Researcher: The target is a DUF3124 domain-containing protein from Cyanophyceae.

Target sequence: MPSLRPIWLCGLLLTTSVGFLSLDGSPAIARRREAPKVVRVTDVQLQSENIAGVWYHRLTGRVRNETATPARNVQIYYEIYDPTSQRLLEAGSTQLRNRVINSEGEAEFLVIPNTGGHVKITLVEWLSGDREYRSFQQMQEFPQ

Starting binder: MSEEDRRLFDRYVEENTKIAREEFGKKAKIEIVKDGKTTYYYLTNVDEDDALSVFREMASQVRDAPGFVVKVVFDGSDATIILQYVQ

Modeller: Every structure and binding outcome here comes from computation rather than measurement.

Researcher: Assuming the A59G+R63P+K71R variant were built, would it beat the starting binder?

Modeller: Probably not; it is predicted to fall short. Binder Gly59 gives up alanine's packing against target Tyr77 and hydrogen-bonds to it through the backbone instead. Binder Pro63 loses arginine's contact with target Tyr133. Binder Arg71 gains a salt bridge to target Glu90 but drops lysine's bond to the backbone of target Ile112. The binder also repositions, and no single change can be blamed.

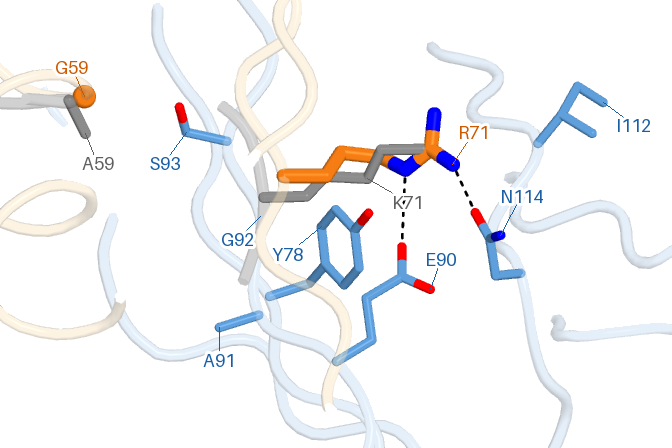
K71R and A59G, with target Glu90, Ile112 and Asn114 nearby; old side chains are gray, new ones orange and target residues blue. Throughout, dashed lines are the polar contacts of just the one model drawn; some don't hold up in repeat predictions, and the text doesn't count them.

Researcher: Does A59I+S60K+A65F reduce how well the binder holds on?

Modeller: Yes, the predicted hold is reduced. In the binder's second helix, Ile59 rests against target Tyr77 and Ser93 but loses the backbone bond to target Gln75, while Lys60 finds no lasting partner. In the following loop, binder Phe65 only grazes target Gln95, where alanine makes a backbone hydrogen bond. The added bulk may hinder close approach.

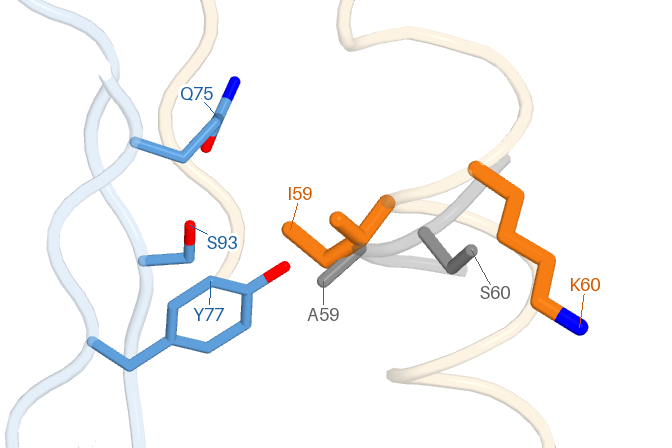
A59I and S60K beside target Gln75, Tyr77 and Ser93.

Researcher: Suppose someone swapped in L8R+E23M+F74Y. Would that be an upgrade?

Modeller: No, a predicted downgrade. Binder position 8 stays off the interface, Met23 newly touches target Leu4 and Arg5, and binder Tyr74 keeps phenylalanine's contacts with target Leu88 and Leu89. However, the binder moves, and its first helix loses the packing of Tyr12 and Asn16 against target Leu4 and Trp8. Binder Leu52 also leaves target Leu88. Those losses may outweigh the new contacts.

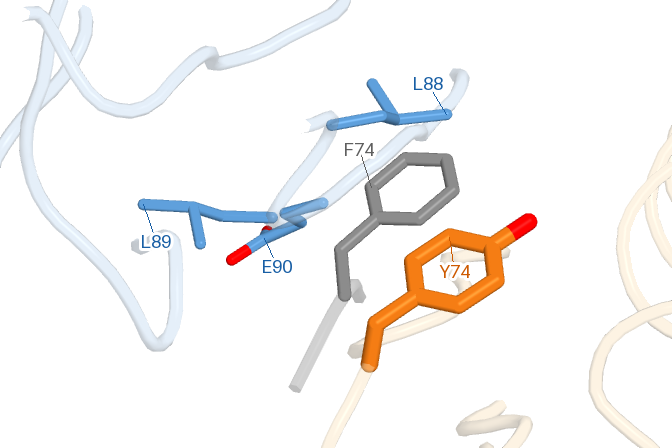
F74Y beside target Leu88, Leu89 and Glu90.

Researcher: Tell me plainly whether V69E helps or harms binding.

Modeller: It helps, in the prediction. Position 69 lies on the binder's third strand, which pairs with a target strand. Valine only brushes target Ser93 and Thr94, whereas glutamate lies against Thr94 and hydrogen-bonds to it. A longer, polar side chain plausibly suits that hydroxyl-bearing neighbour. As the binder resettles, its Arg63 gains a salt bridge to target Glu125, though backbone bonds to target Gln75 and Gln95 are lost. This candidate becomes the parent sequence.

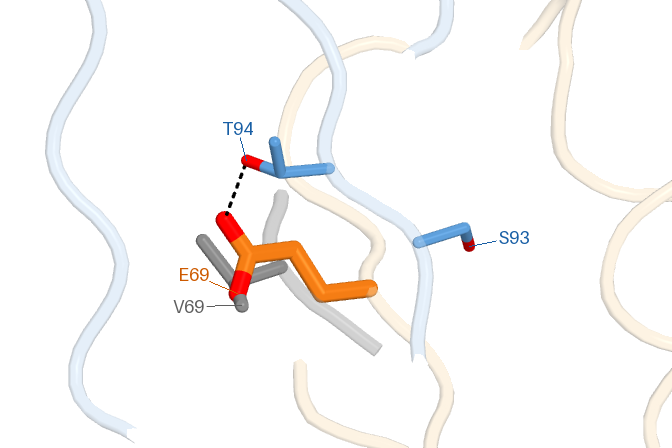
V69E beside target Ser93 and Thr94.

Researcher: Does binding get worse or better with L8A+G67Q+K71L?

Modeller: Worse, the prediction says. Binder position 8 still makes no contact, and Gln67 loses glycine's light touch on target Gln95. Binder Leu71 leans on target Glu90, but lacks the amino group with which lysine bonds to target Asn114 and the Ile112 backbone. That is a plausible cost, though it isn't tested alone.

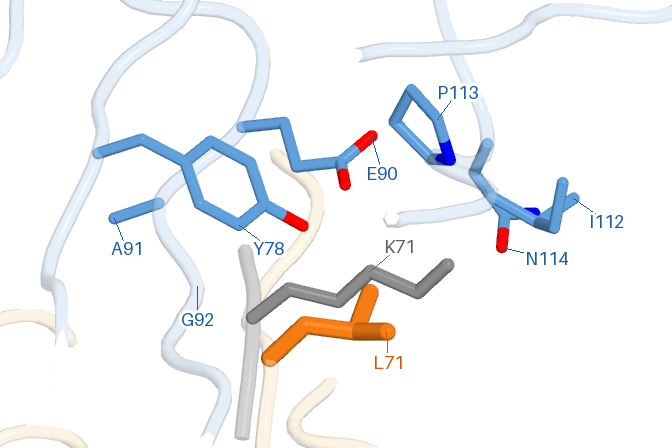
K71L with target Glu90, Ile112 and Asn114.

Researcher: I'm thinking about V54I+A59E+D64E. Worth it?

Modeller: Probably not; binding is predicted to fall. Binder position 54 has no regular partner either way. Binder Glu59 adds hydrogen bonds to target Gln75, Tyr77 and Ser93, but binder Glu64 loses aspartate's bond and packing with target Tyr133, and binder Arg63 stops resting on that ring. New hydrogen bonds need not pay off, since a carboxylate must shed water to make them.

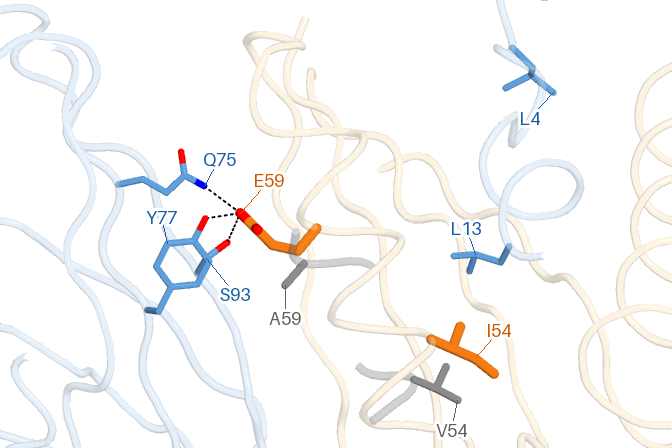
A59E and V54I, with target Gln75, Tyr77 and Ser93 among the residues drawn.

Researcher: Would an E15D variant beat the parent sequence?

Modeller: Probably not; they are predicted to be even. The change shortens an acidic side chain in the binder's first helix, and neither version engages the target. The parent sequence stays.

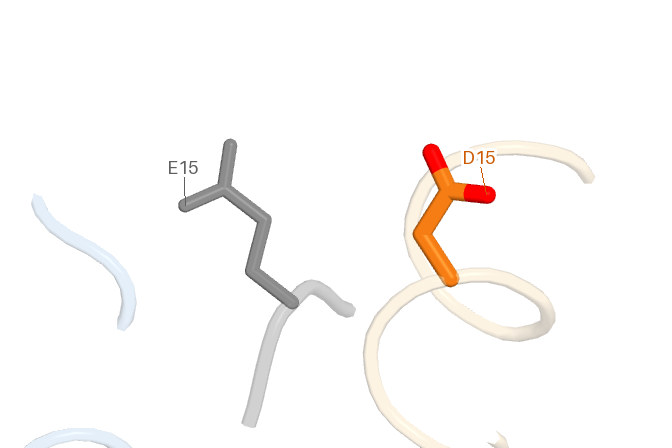
E15D, with the old binder laid onto the new pose and no target residue close enough to draw.

Researcher: Does F55E loosen the binder's hold?

Modeller: Yes, the modelled hold is weaker. Phe55, in the binder's second helix, covers target Ala91 and Gly92, while glutamate hardly reaches them. Such small residues leave a flat patch that probably prefers a nonpolar cover to a charge. Salt bridges appear from binder Arg56 and Lys71 to target Glu79 and Glu90, but apparently don't compensate.

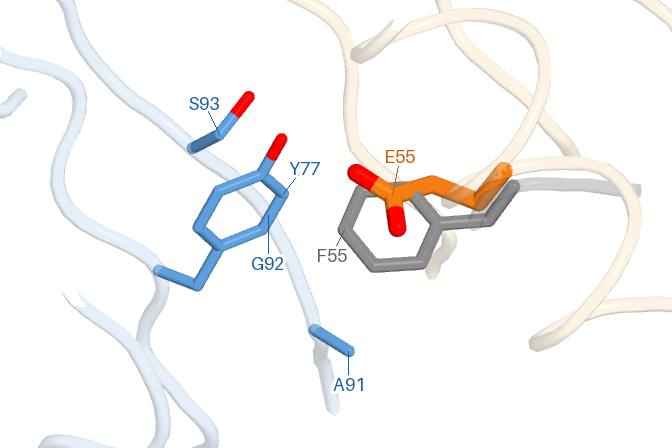
F55E beside target Tyr77, Ala91, Gly92 and Ser93.

Researcher: Would swapping in V70L be an upgrade?

Modeller: No, a computed downgrade. Either residue on the binder's third strand makes the same backbone pairing with target Ser93. The binder shifts and its Asp64 stops leaning on target Tyr133, but the contacts explain little. Valine's beta-branched shape generally favors strands, which may matter here.

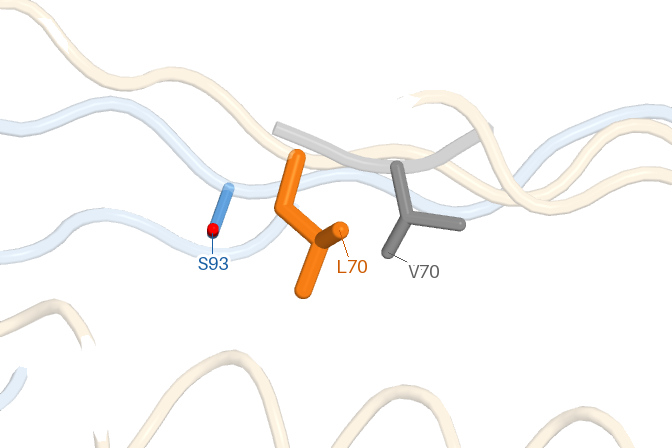
V70L beside target Ser93.

Researcher: Plainly, does R56K help or harm?

Modeller: Neither, really, as modelled. Arg56 in the binder's second helix only skims target Glu79, and lysine keeps the charge without a persistent contact. There seems to be little to lose in this parent sequence, which stays.

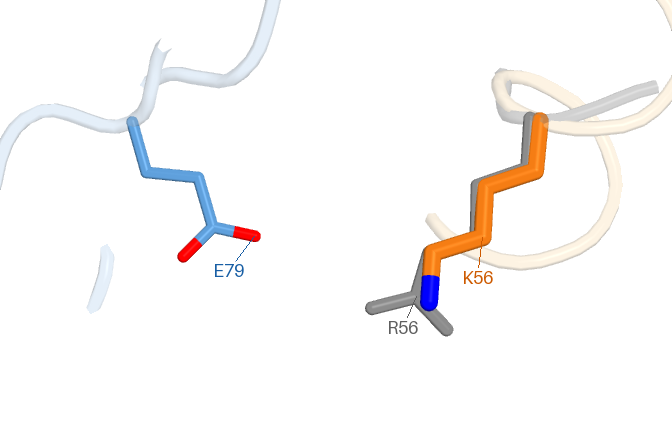
R56K near target Glu79.

Researcher: Is binding worse or better with L52I+F55M+A65Y?

Modeller: Better, by the prediction. Binder Ile52 keeps leucine's contact with target Leu88, and binder Met55 still covers target Ala91 and Gly92, so that patch doesn't seem to require a ring. Binder Tyr65 makes a backbone bond to target Gln95, which alanine only grazes in the parent sequence.

The binder also reseats. Its Glu48 meets target Leu88, and its Arg56 lies against target Tyr77 and bonds to Thr122, while contacts with target Trp8 and Glu125 go. The credit belongs to the set, which becomes the parent sequence.

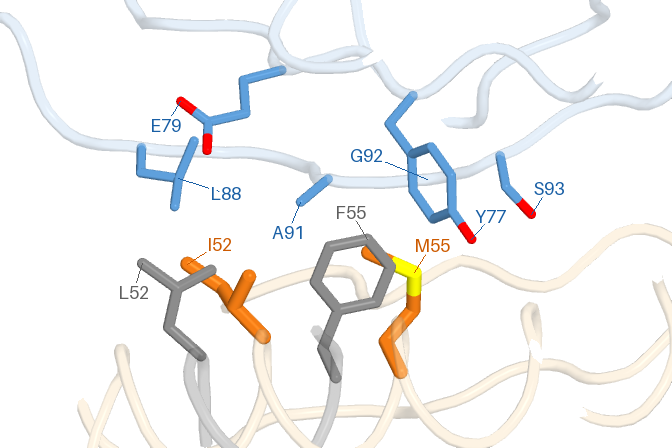
F55M and L52I with target Leu88, Ala91 and Gly92.

Researcher: How about R11K+I19L+P66Q? Worth it?

Modeller: Probably, yes; a gain in binding is predicted. Positions 11 and 19 in the binder's first helix have no regular target partner before or after. In the binder's loop, Gln66 rests against target Arg99 just as proline does. Removing proline could let the loop relax, but the contacts don't explain the gain. All three changes carry into the parent sequence.

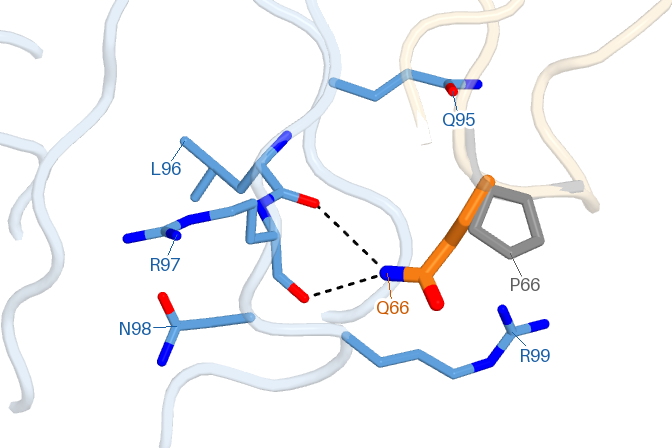
P66Q beside the target stretch from Gln95 to Arg99.

Researcher: If V73E+F74W+I82P were built, would it beat the parent sequence?

Modeller: No, it is predicted to fall far short, and no reliable bound arrangement emerges. In the parent sequence, binder Val73 sits against target Glu90 and Asn114, and binder Phe74 contacts target Leu88 and Leu89, pairing with the latter's backbone. Binder Ile82 only brushes target Asn114. Glu73 could repel target Glu90, tryptophan could crowd the leucines, and proline could disrupt the binder's fourth strand. These remain guesses.

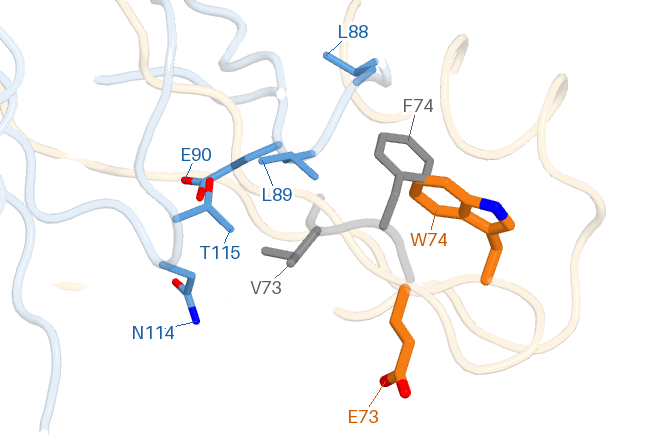
V73E and F74W laid onto the earlier design's pose, with target Leu88, Leu89, Glu90 and Asn114.

Researcher: Does Y42K+I52L+Q61N reduce the hold?

Modeller: No, the predicted hold is about the same. Binder positions 42 and 61 have no stable target contacts, and Leu52 meets target Leu88 as isoleucine does. Binder Arg56 trades its bond to target Thr122 for a salt bridge to target Glu79. The parent sequence stays.

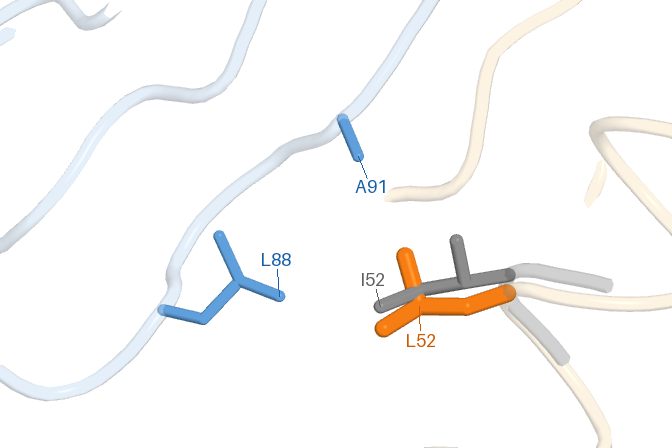
I52L with target Leu88 and Ala91.

Researcher: Suppose D64E+V73K+G76S went in. An upgrade?

Modeller: No, a downgrade is expected. Binder Glu64 again lacks aspartate's bond to target Tyr133, making a backbone bond to target Arg99 instead. Binder Lys73 keeps contact with target Asn114 but loses Glu90, despite the opposite charges. Binder Ser76 loses glycine's faint contact with target Arg87. Binder Arg63 also loses its backbone bond to target Tyr133, and binder Phe74 its packing with target Leu89, so both ends of the paired region may suffer.

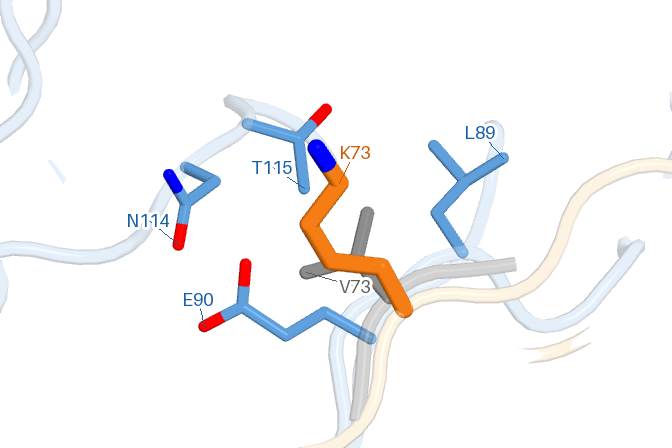
V73K with target Leu89, Glu90, Asn114 and Thr115.

Researcher: Does K11F+I52L+Q61N help or harm?

Modeller: Neither, according to the prediction. Binder Phe11 and Asn61 stay clear of the target, like the residues they replace, and Leu52 retains target Leu88. Binder Arg56 again switches from target Thr122 to Glu79, and binder Val70 loses a backbone bond to target Ser93, without evident cost. The parent sequence stays.

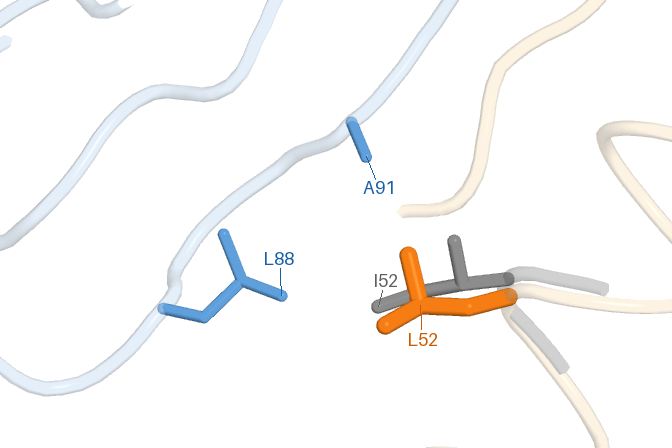
I52L with target Leu88 and Ala91, the old binder laid onto the new pose.

Researcher: Does binding get worse or better with Y42K alone?

Modeller: Most likely neither, as computed. Position 42 is on the binder's second strand, and neither tyrosine nor lysine engages the target. The parent sequence stays.

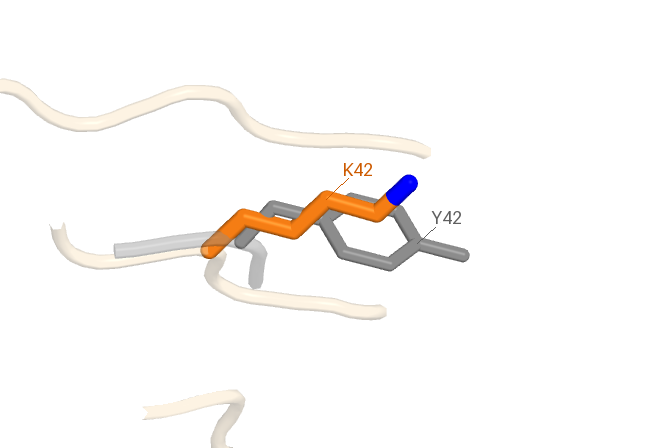
Y42K, with no target residue close enough to draw.

Researcher: Which design is best overall?

Modeller: The one carrying V69E, then L52I+F55M+A65Y, then R11K+I19L+P66Q. It is predicted to bind far better than the starting binder, with a confidently modelled interface.

Final binder: MSEEDRRLFDKYVEENTKLAREEFGKKAKIEIVKDGKTTYYYLTNVDEDDAISVMREMASQVRDYQGFEVKVVFDGSDATIILQYVQ

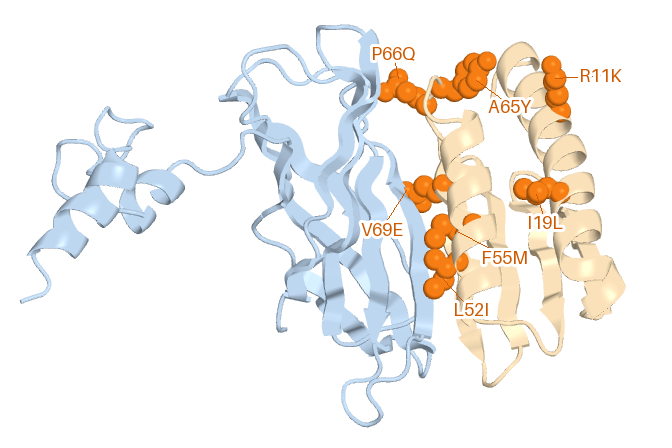
The final complex, with the target pale blue, the binder pale orange and side chains that differ from the start as orange spheres.

Researcher: What does this target want from a binder?

Modeller: The predictions favor a strand that pairs with the target's backbone at Leu89, Ala91 and Ser93, through binder Phe74, Val72 and Val70. Along that strand, they favor glutamate at 69 for target Thr94 and valine over leucine at 70, both tested singly. Binder Lys71, bonding to target Ile112 and Asn114, and binder Val73 also look worth keeping, though their replacements come only in combinations.

From the adjoining helix, they favor nonpolar cover: leucine or isoleucine at 52 for target Leu88, and methionine or phenylalanine at 55 for target Ala91 and Gly92. Alanine at 59 suits target Tyr77, since every candidate replacing it is predicted to bind worse, although each has other changes too. The binder's loop offers backbone bonds to target Gln95, with Arg63 and Asp64 engaging target Tyr133.

The predictions argue against glutamate at binder position 55 and, less firmly, against glutamate at 64, a charge at 73 or proline in the fourth strand. They also suggest that an added salt bridge or hydrogen bond is a poor trade when it comes at the cost of existing packing.